Point variants of a minibinder against the THUMP domain of tRNA sulfurtransferase

The target is the THUMP domain of tRNA sulfurtransferase from Aeromonas hydrophila subsp. hydrophila.

Target sequence: EQAIEALACIPGIQAFLEVQASKFTDLHDIFEQVKAVWGDQLEGKTFCVRAKRHGKHEFSSLEVERYVGGGLNQHCVSNGVRLKNPDVKINLEIDGEELFIVSAI

Starting binder sequence: QLPAYSVDEKNHTMEIPIDPNGGRYFEVEAYKGLSRKRMLDDFRMAALLLSKLIKKRKGIDTTEFRKRVFAQYEAQQ

In silico complex, binder last:
């Protein structure tokens, strides 16, 4: 829309992001939180999940990507996972027990 | 009462709450090479434009939000 186009014209601004910050309990809870944010917005779109972790966890970043991406692919309507140039890139940052679901505006 | 936006000058970022129920916000990243003045000027413009998105989403008057943005900018001069 017009407001988003105007944001892109601000010369000193590199990025505009929308963030959902929360705590999580386990890998499945991460998936459920991502599904709650994105599950109804993937129809007709390809997507990928990228994860970055800080701290010690029972899972790797790749396990997060596979679990969440696979779960969204299985439980939501979409055009599937696409690693290169997806329509939607879902960025996750995991810091200790905190989850940040990040998307570009 | 929350401020209109918060600025992390070290990291050149600004955060703007979207939802009073917490957990959701805009993050705005400025180029690292900007002077402090230019960074704050551009953040003010971004905050005002994002207030239009908040008004459209929530259907609320943003007059008080805009006053707080202006006041925060002047205080940071």

All structures and binding effects described here are computed rather than measured, and may be in error.

1. The starting binder is the first template, the design to which a mutation is added and compared. L53→M alters a leucine in binder helix 1 that rests against target I4. Predicted affinity after the mutation is essentially unchanged, and the template keeps leucine. Methionine touches target I105 instead, apparently trading one hydrophobic contact for another of similar value.

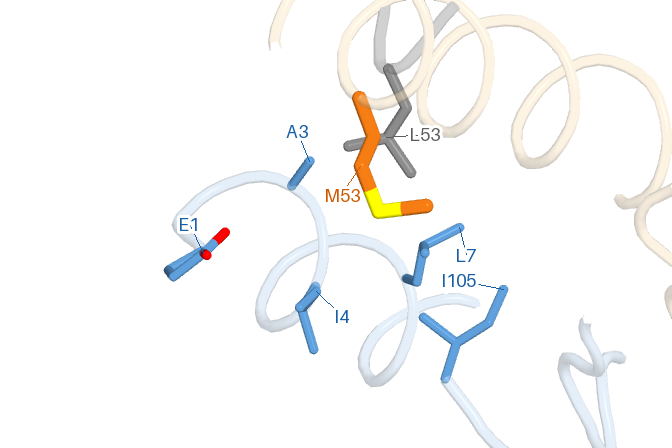
Binder L53→M, with the old side chain in gray, the new one in orange, and target E1, A3, I4, L7 and I105 in blue. The close-ups each come from a single predicted structure, whose polar contacts are dashed; only those that persist from model to model count as bonds in the text.

2. R24→Q replaces an arginine in binder strand 3 that forms a salt bridge with target E18. Placed in the template, it leaves modelled binding about where it was, and is not retained. Glutamine lies against target Q20 and hydrogen-bonds to it, which may offset the lost charge pair.

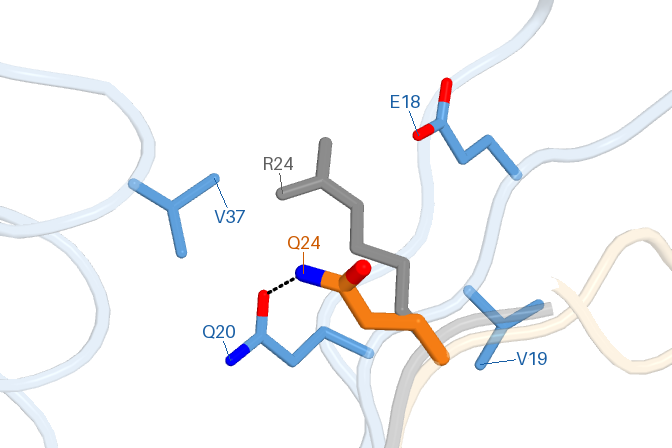
Binder R24→Q beside target E18, V19, Q20 and V37.

3. Y31→K changes a binder loop residue that contacts target G12, I13 and Q14 and shares a backbone hydrogen bond with G12. On this prediction, the mutation would make binding stronger, and the variant becomes the template. Lysine keeps those interactions, reaches target P11 and hydrogen-bonds to its backbone, while binder I18 loosens from target E18. The flexible side chain may fit this target loop more closely, at least in the present template.

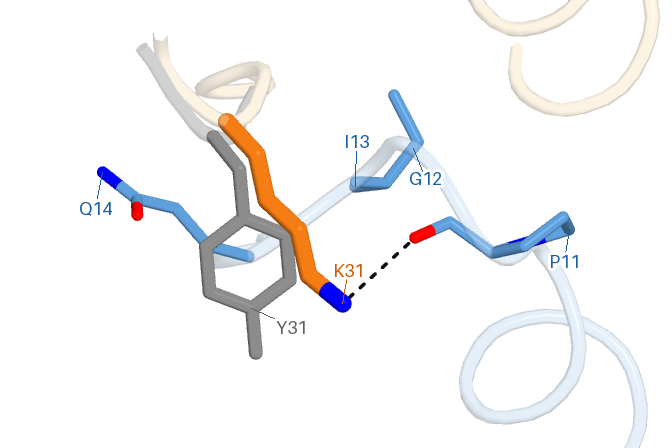
Binder Y31→K beside target P11, G12, I13 and Q14.

4. E27→K reverses the charge of a binder strand 3 residue whose backbone pairs with target L17. In its presence, computed binding appears unaffected, so glutamate stays. The backbone hydrogen bond persists, and binder I18 regains contact with target E18. An interaction made through the main chain probably depends little on side-chain charge.

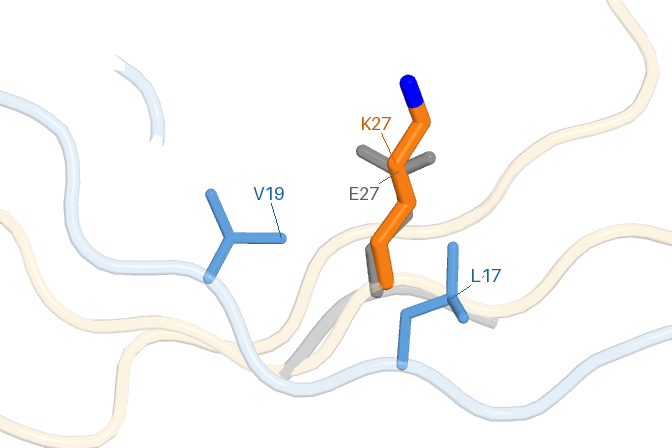
Binder E27→K near target L17 and V19.

5. A30→Q enlarges a binder strand 3 residue that only grazes target G12, I13 and Q14. Predicted affinity after this mutation is reduced, and alanine is kept. Glutamine settles against target G12 and binder I18 meets target E18, but binder K31 and D42 both lose contact with target I13. The added bulk may displace its neighbours from that hydrophobic side chain.

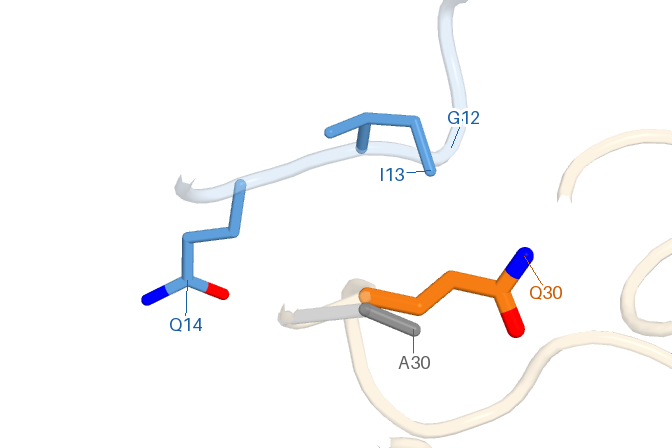
Binder A30→Q beside target G12, I13 and Q14.

6. G23→V adds a branched side chain where binder strand 3 makes a backbone hydrogen bond with target A21. Introduced into the template, it shifts predicted binding unfavorably and is set aside. The hydrogen bond survives and binder I18 gains contact with target E18, so the contacts do not explain the loss. Glycine may allow a backbone shape that valine resists.

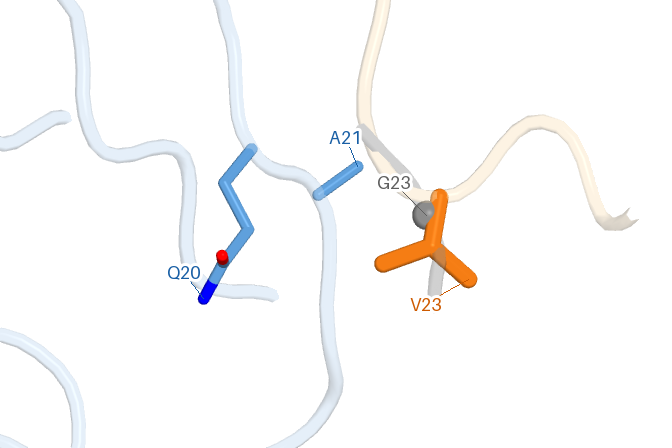
Binder G23→V near target Q20 and A21.

7. R24→K exchanges one positive side chain for another at a binder position that now touches target Q20 as well as pairing with target E18. By this calculation, binding would be scarcely different, and arginine remains. Lysine keeps the Q20 contact but loses the salt bridge. Together with the glutamine variant, this suggests that the bridge is dispensable.

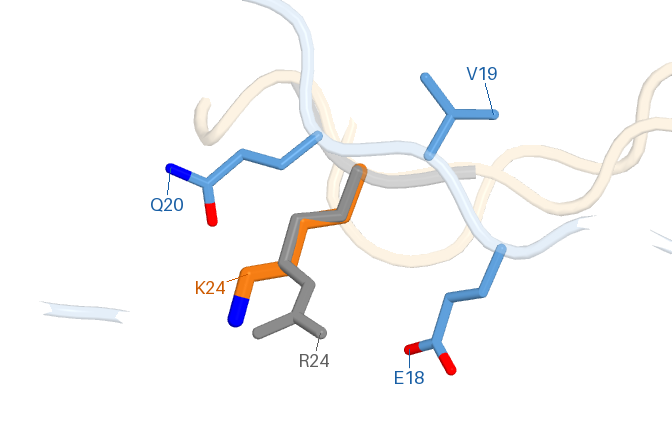
Binder R24→K beside target E18, V19 and Q20.

8. L50→F puts an aromatic ring in binder helix 1, where leucine sits against target L7. With this mutation, modelled binding appears diminished, and the template is unchanged. Phenylalanine only brushes L7, and binder K56 loses its salt bridge to target E1, although binder L53 picks up target A3. The rigid ring probably fits poorly and shifts the helix.

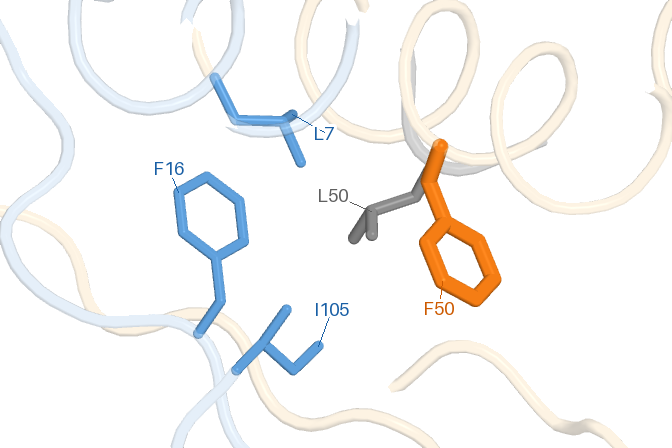
Binder L50→F near target L7, F16 and I105.

9. V28→Y replaces a small binder strand 3 residue nestled against target I13 and F16. Predicted affinity after the mutation is sharply reduced, so valine stays. Tyrosine contacts target I10 and I13 and hydrogen-bonds to the I13 backbone, but leaves F16, while binder L49 loses target I10. New contacts from binder I18 to target E18 and from binder F26 to target F16 do not compensate. This hydrophobic site likely lacks room for a large ring with a polar tip.

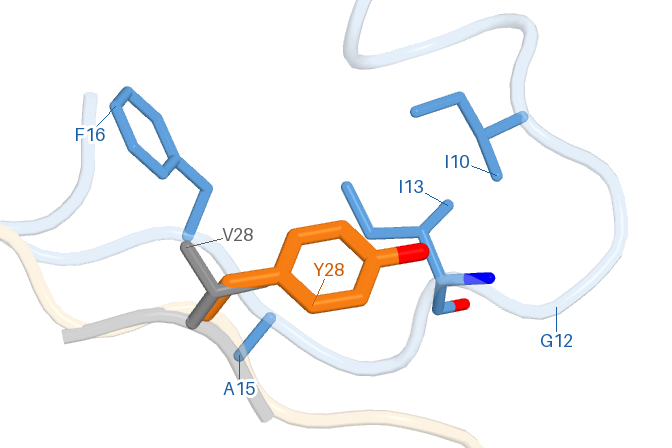
Binder V28→Y among target I10, G12, I13, A15 and F16.

10. I18→A shortens a binder strand 2 residue that makes only marginal contact with target E18. In the template, it moves computed binding in an unfavorable direction and is not carried forward. Alanine has no stable contact with the target. So small a change at the interface hardly accounts for the result, and isoleucine may instead support the binder's own fold.

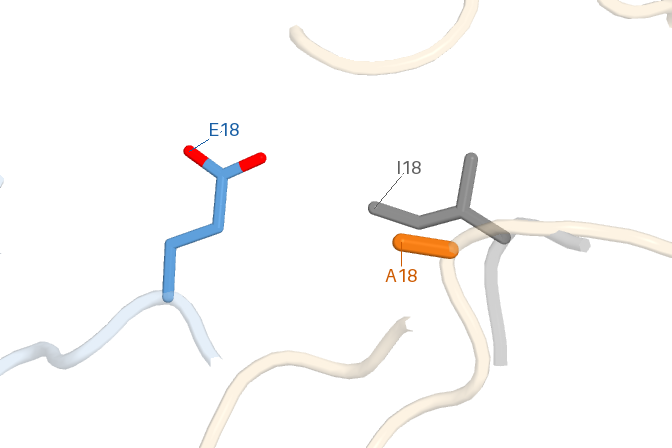
Binder I18→A near target E18.

11. M45→L alters a residue in binder helix 1 that leans on target I10. On this prediction, binding would be much the same, and methionine is retained. Leucine makes the same contact, suggesting that either aliphatic side chain can cover this part of the target loop.

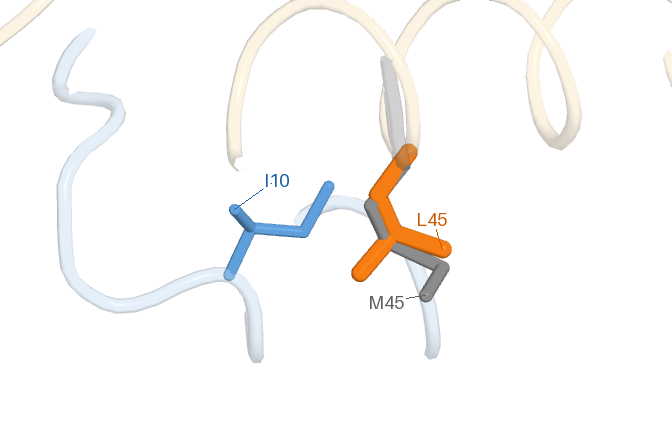
Binder M45→L beside target I10.

12. L49→F enlarges a binder helix 1 residue that spans target A6, L7 and I10. In its presence, predicted binding appears unaffected, and leucine stays. Phenylalanine touches the same three residues, so this position seems to have room for a ring that neighbouring binder position 50 does not.

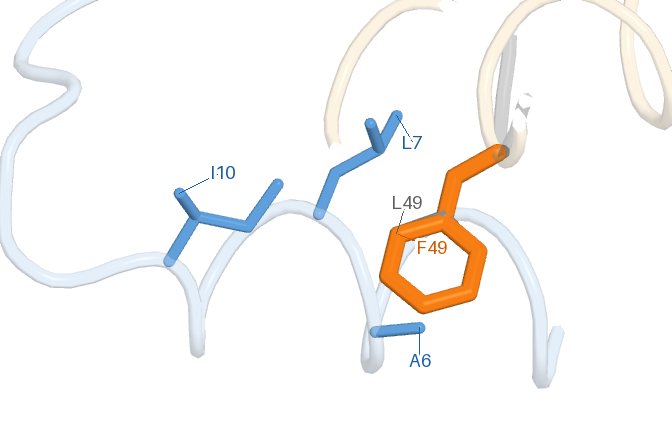
Binder L49→F beside target A6, L7 and I10.

13. Y25→Q changes a binder strand 3 residue that both lies against target V19 and pairs with its backbone. Computed affinity after this mutation is greatly reduced, and tyrosine is kept. Glutamine preserves the backbone hydrogen bond but loses the packing. Strand pairing alone thus seems insufficient here, with the broad aromatic face probably needed to bury the target valine.

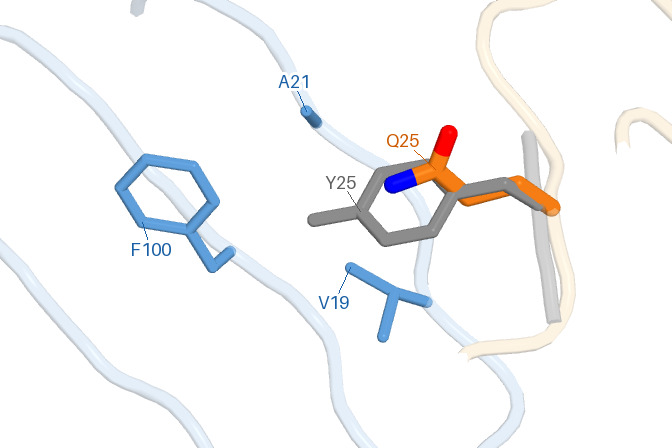
Binder Y25→Q near target V19, A21 and F100.

14. K52→I substitutes a hydrophobic residue for a lysine in binder helix 1 that has no lasting target contact. Placed in the template, it shifts predicted binding favorably, and this variant, which also carries K31, becomes the template. Isoleucine meets target A3, and adjacent binder L53 gains contacts with target E1 and I4. Elsewhere, binder I18 regains target E18 and binder R24 leaves target Q20. The gain plausibly comes from extending the binder's nonpolar face toward the start of the target helix.

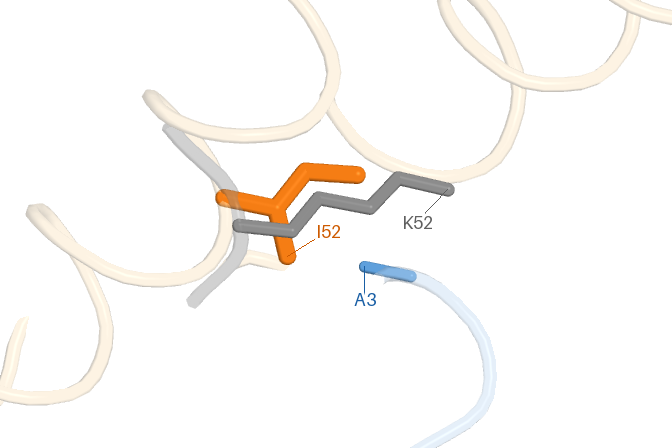
Binder K52→I near target A3.

15. K31→Y restores the original binder loop residue, replacing a lysine that contacts target P11 through Q14 and hydrogen-bonds to the P11 and G12 backbones. As modelled, the reversal would make binding little different, so lysine remains. Tyrosine keeps the interactions with G12 through Q14 but gives up P11, and binder L49 loses target I10. The earlier advantage of lysine may therefore depend on context, and the P11 contacts seem unnecessary once binder I52 is present.

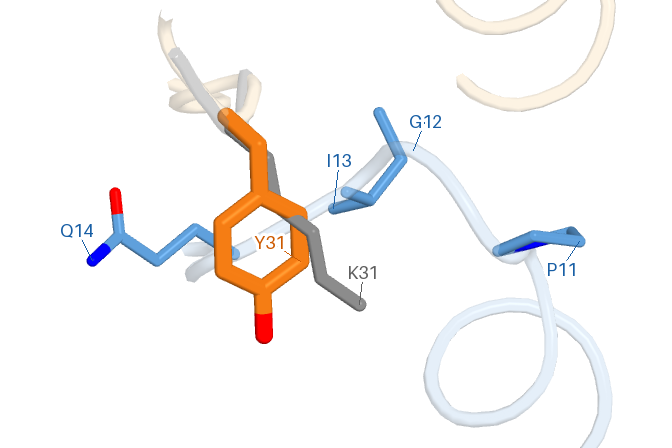
Binder K31→Y beside target P11, G12, I13 and Q14.

16. E27→T places a neutral, branched residue where the binder backbone pairs with target L17. With threonine present, computed binding appears unaltered, and the mutation is not adopted. Threonine keeps the hydrogen bond and adds packing against L17, while binder E29 shifts its packing from target A15 to Q14. As with lysine at this position, the side chain seems to matter little.

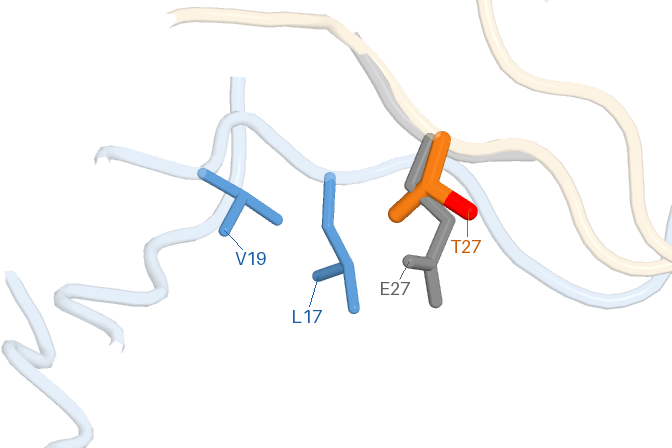
Binder E27→T near target L17 and V19.

17. F26→H introduces a more polar ring in binder strand 3, where phenylalanine touches target E18 and I105. Expected affinity after the mutation is about the same, and phenylalanine stays. Histidine holds both contacts and adds a hydrogen bond to the target L17 backbone. That bond may merely repay the cost of removing a polar ring from water.

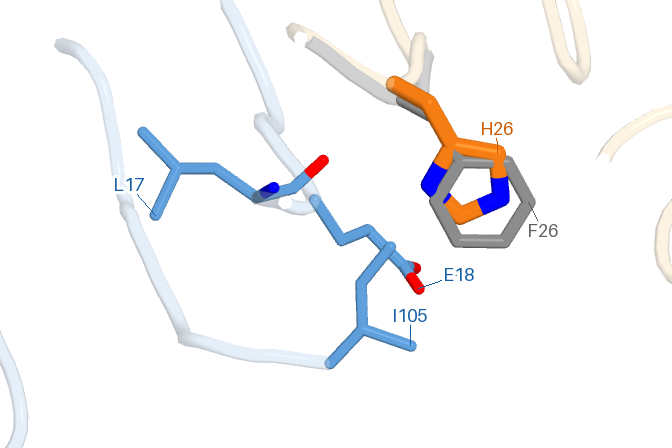
Binder F26→H beside target L17, E18 and I105.

18. R66→K alters a residue in binder helix 2 that forms a salt bridge with target E1. Added to the template, it leaves predicted binding roughly where it was, and arginine is kept. Lysine maintains the bridge and also touches target Q2, suggesting that either positive side chain serves.

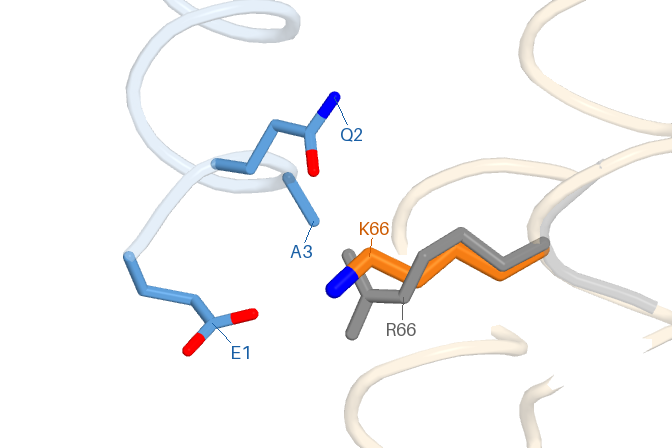
Binder R66→K near target E1, Q2 and A3.

19. D42→F replaces an aspartate in binder helix 1 that contacts target I10 and I13 and hydrogen-bonds to the target G12 backbone. On this prediction, binding would be essentially no different, and aspartate remains. Phenylalanine covers target I10 through I13, but its ring cannot supply that hydrogen bond. Broader packing may roughly balance the lost polar interaction.

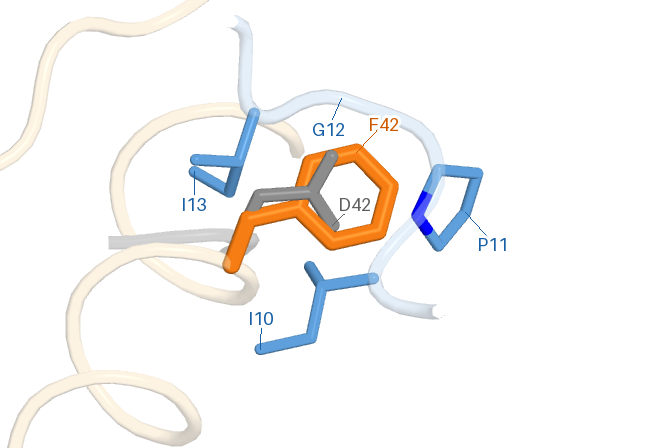
Binder D42→F beside target I10, P11, G12 and I13.

The best design overall is variant 14, which carries Y31→K and K52→I. Its predicted binding is far better than that of the starting binder, and its interface is modelled with confidence.

Final binder sequence: QLPAYSVDEKNHTMEIPIDPNGGRYFEVEAKKGLSRKRMLDDFRMAALLLSILIKKRKGIDTTEFRKRVFAQYEAQQ

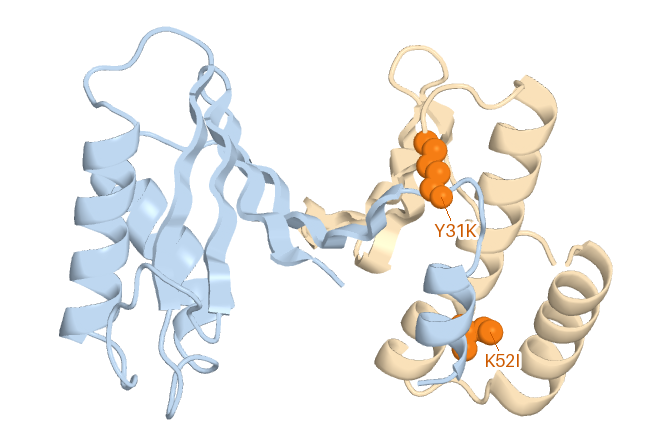
The final complex, with the target in pale blue, the binder in pale orange, and the side chains introduced by Y31→K and K52→I as orange spheres.

The predictions favor a binder whose strand, at positions 23 to 29, pairs with the backbone of target Q14 to A21 while covering the nearby hydrophobic side chains. The clearest preferences are for an aromatic residue at binder position 25, over target V19, and a compact hydrophobic one at position 28, against target I13 and F16. Glycine is favored at binder position 23, alanine at 30 and isoleucine at 18. Positions 24, 26 and 27 tolerate the substitutions tried, and in the final design either lysine or tyrosine at 31 suits the target loop around G12.

The predictions also favor a continuous nonpolar face on binder helix 1, with positions 45, 49, 50, 52 and 53 covering target A3, I4, A6, L7 and I10. Leucine is preferred to phenylalanine at 50, and isoleucine to lysine at 52. Around this face, binder K56 and R66 pair with target E1 and binder R57 with target E18, although no variant isolates the value of these charges. The changes to avoid are added bulk at binder positions 23, 28, 30 and 50, truncation at 18, and replacement of the ring at 25 with a flexible polar side chain.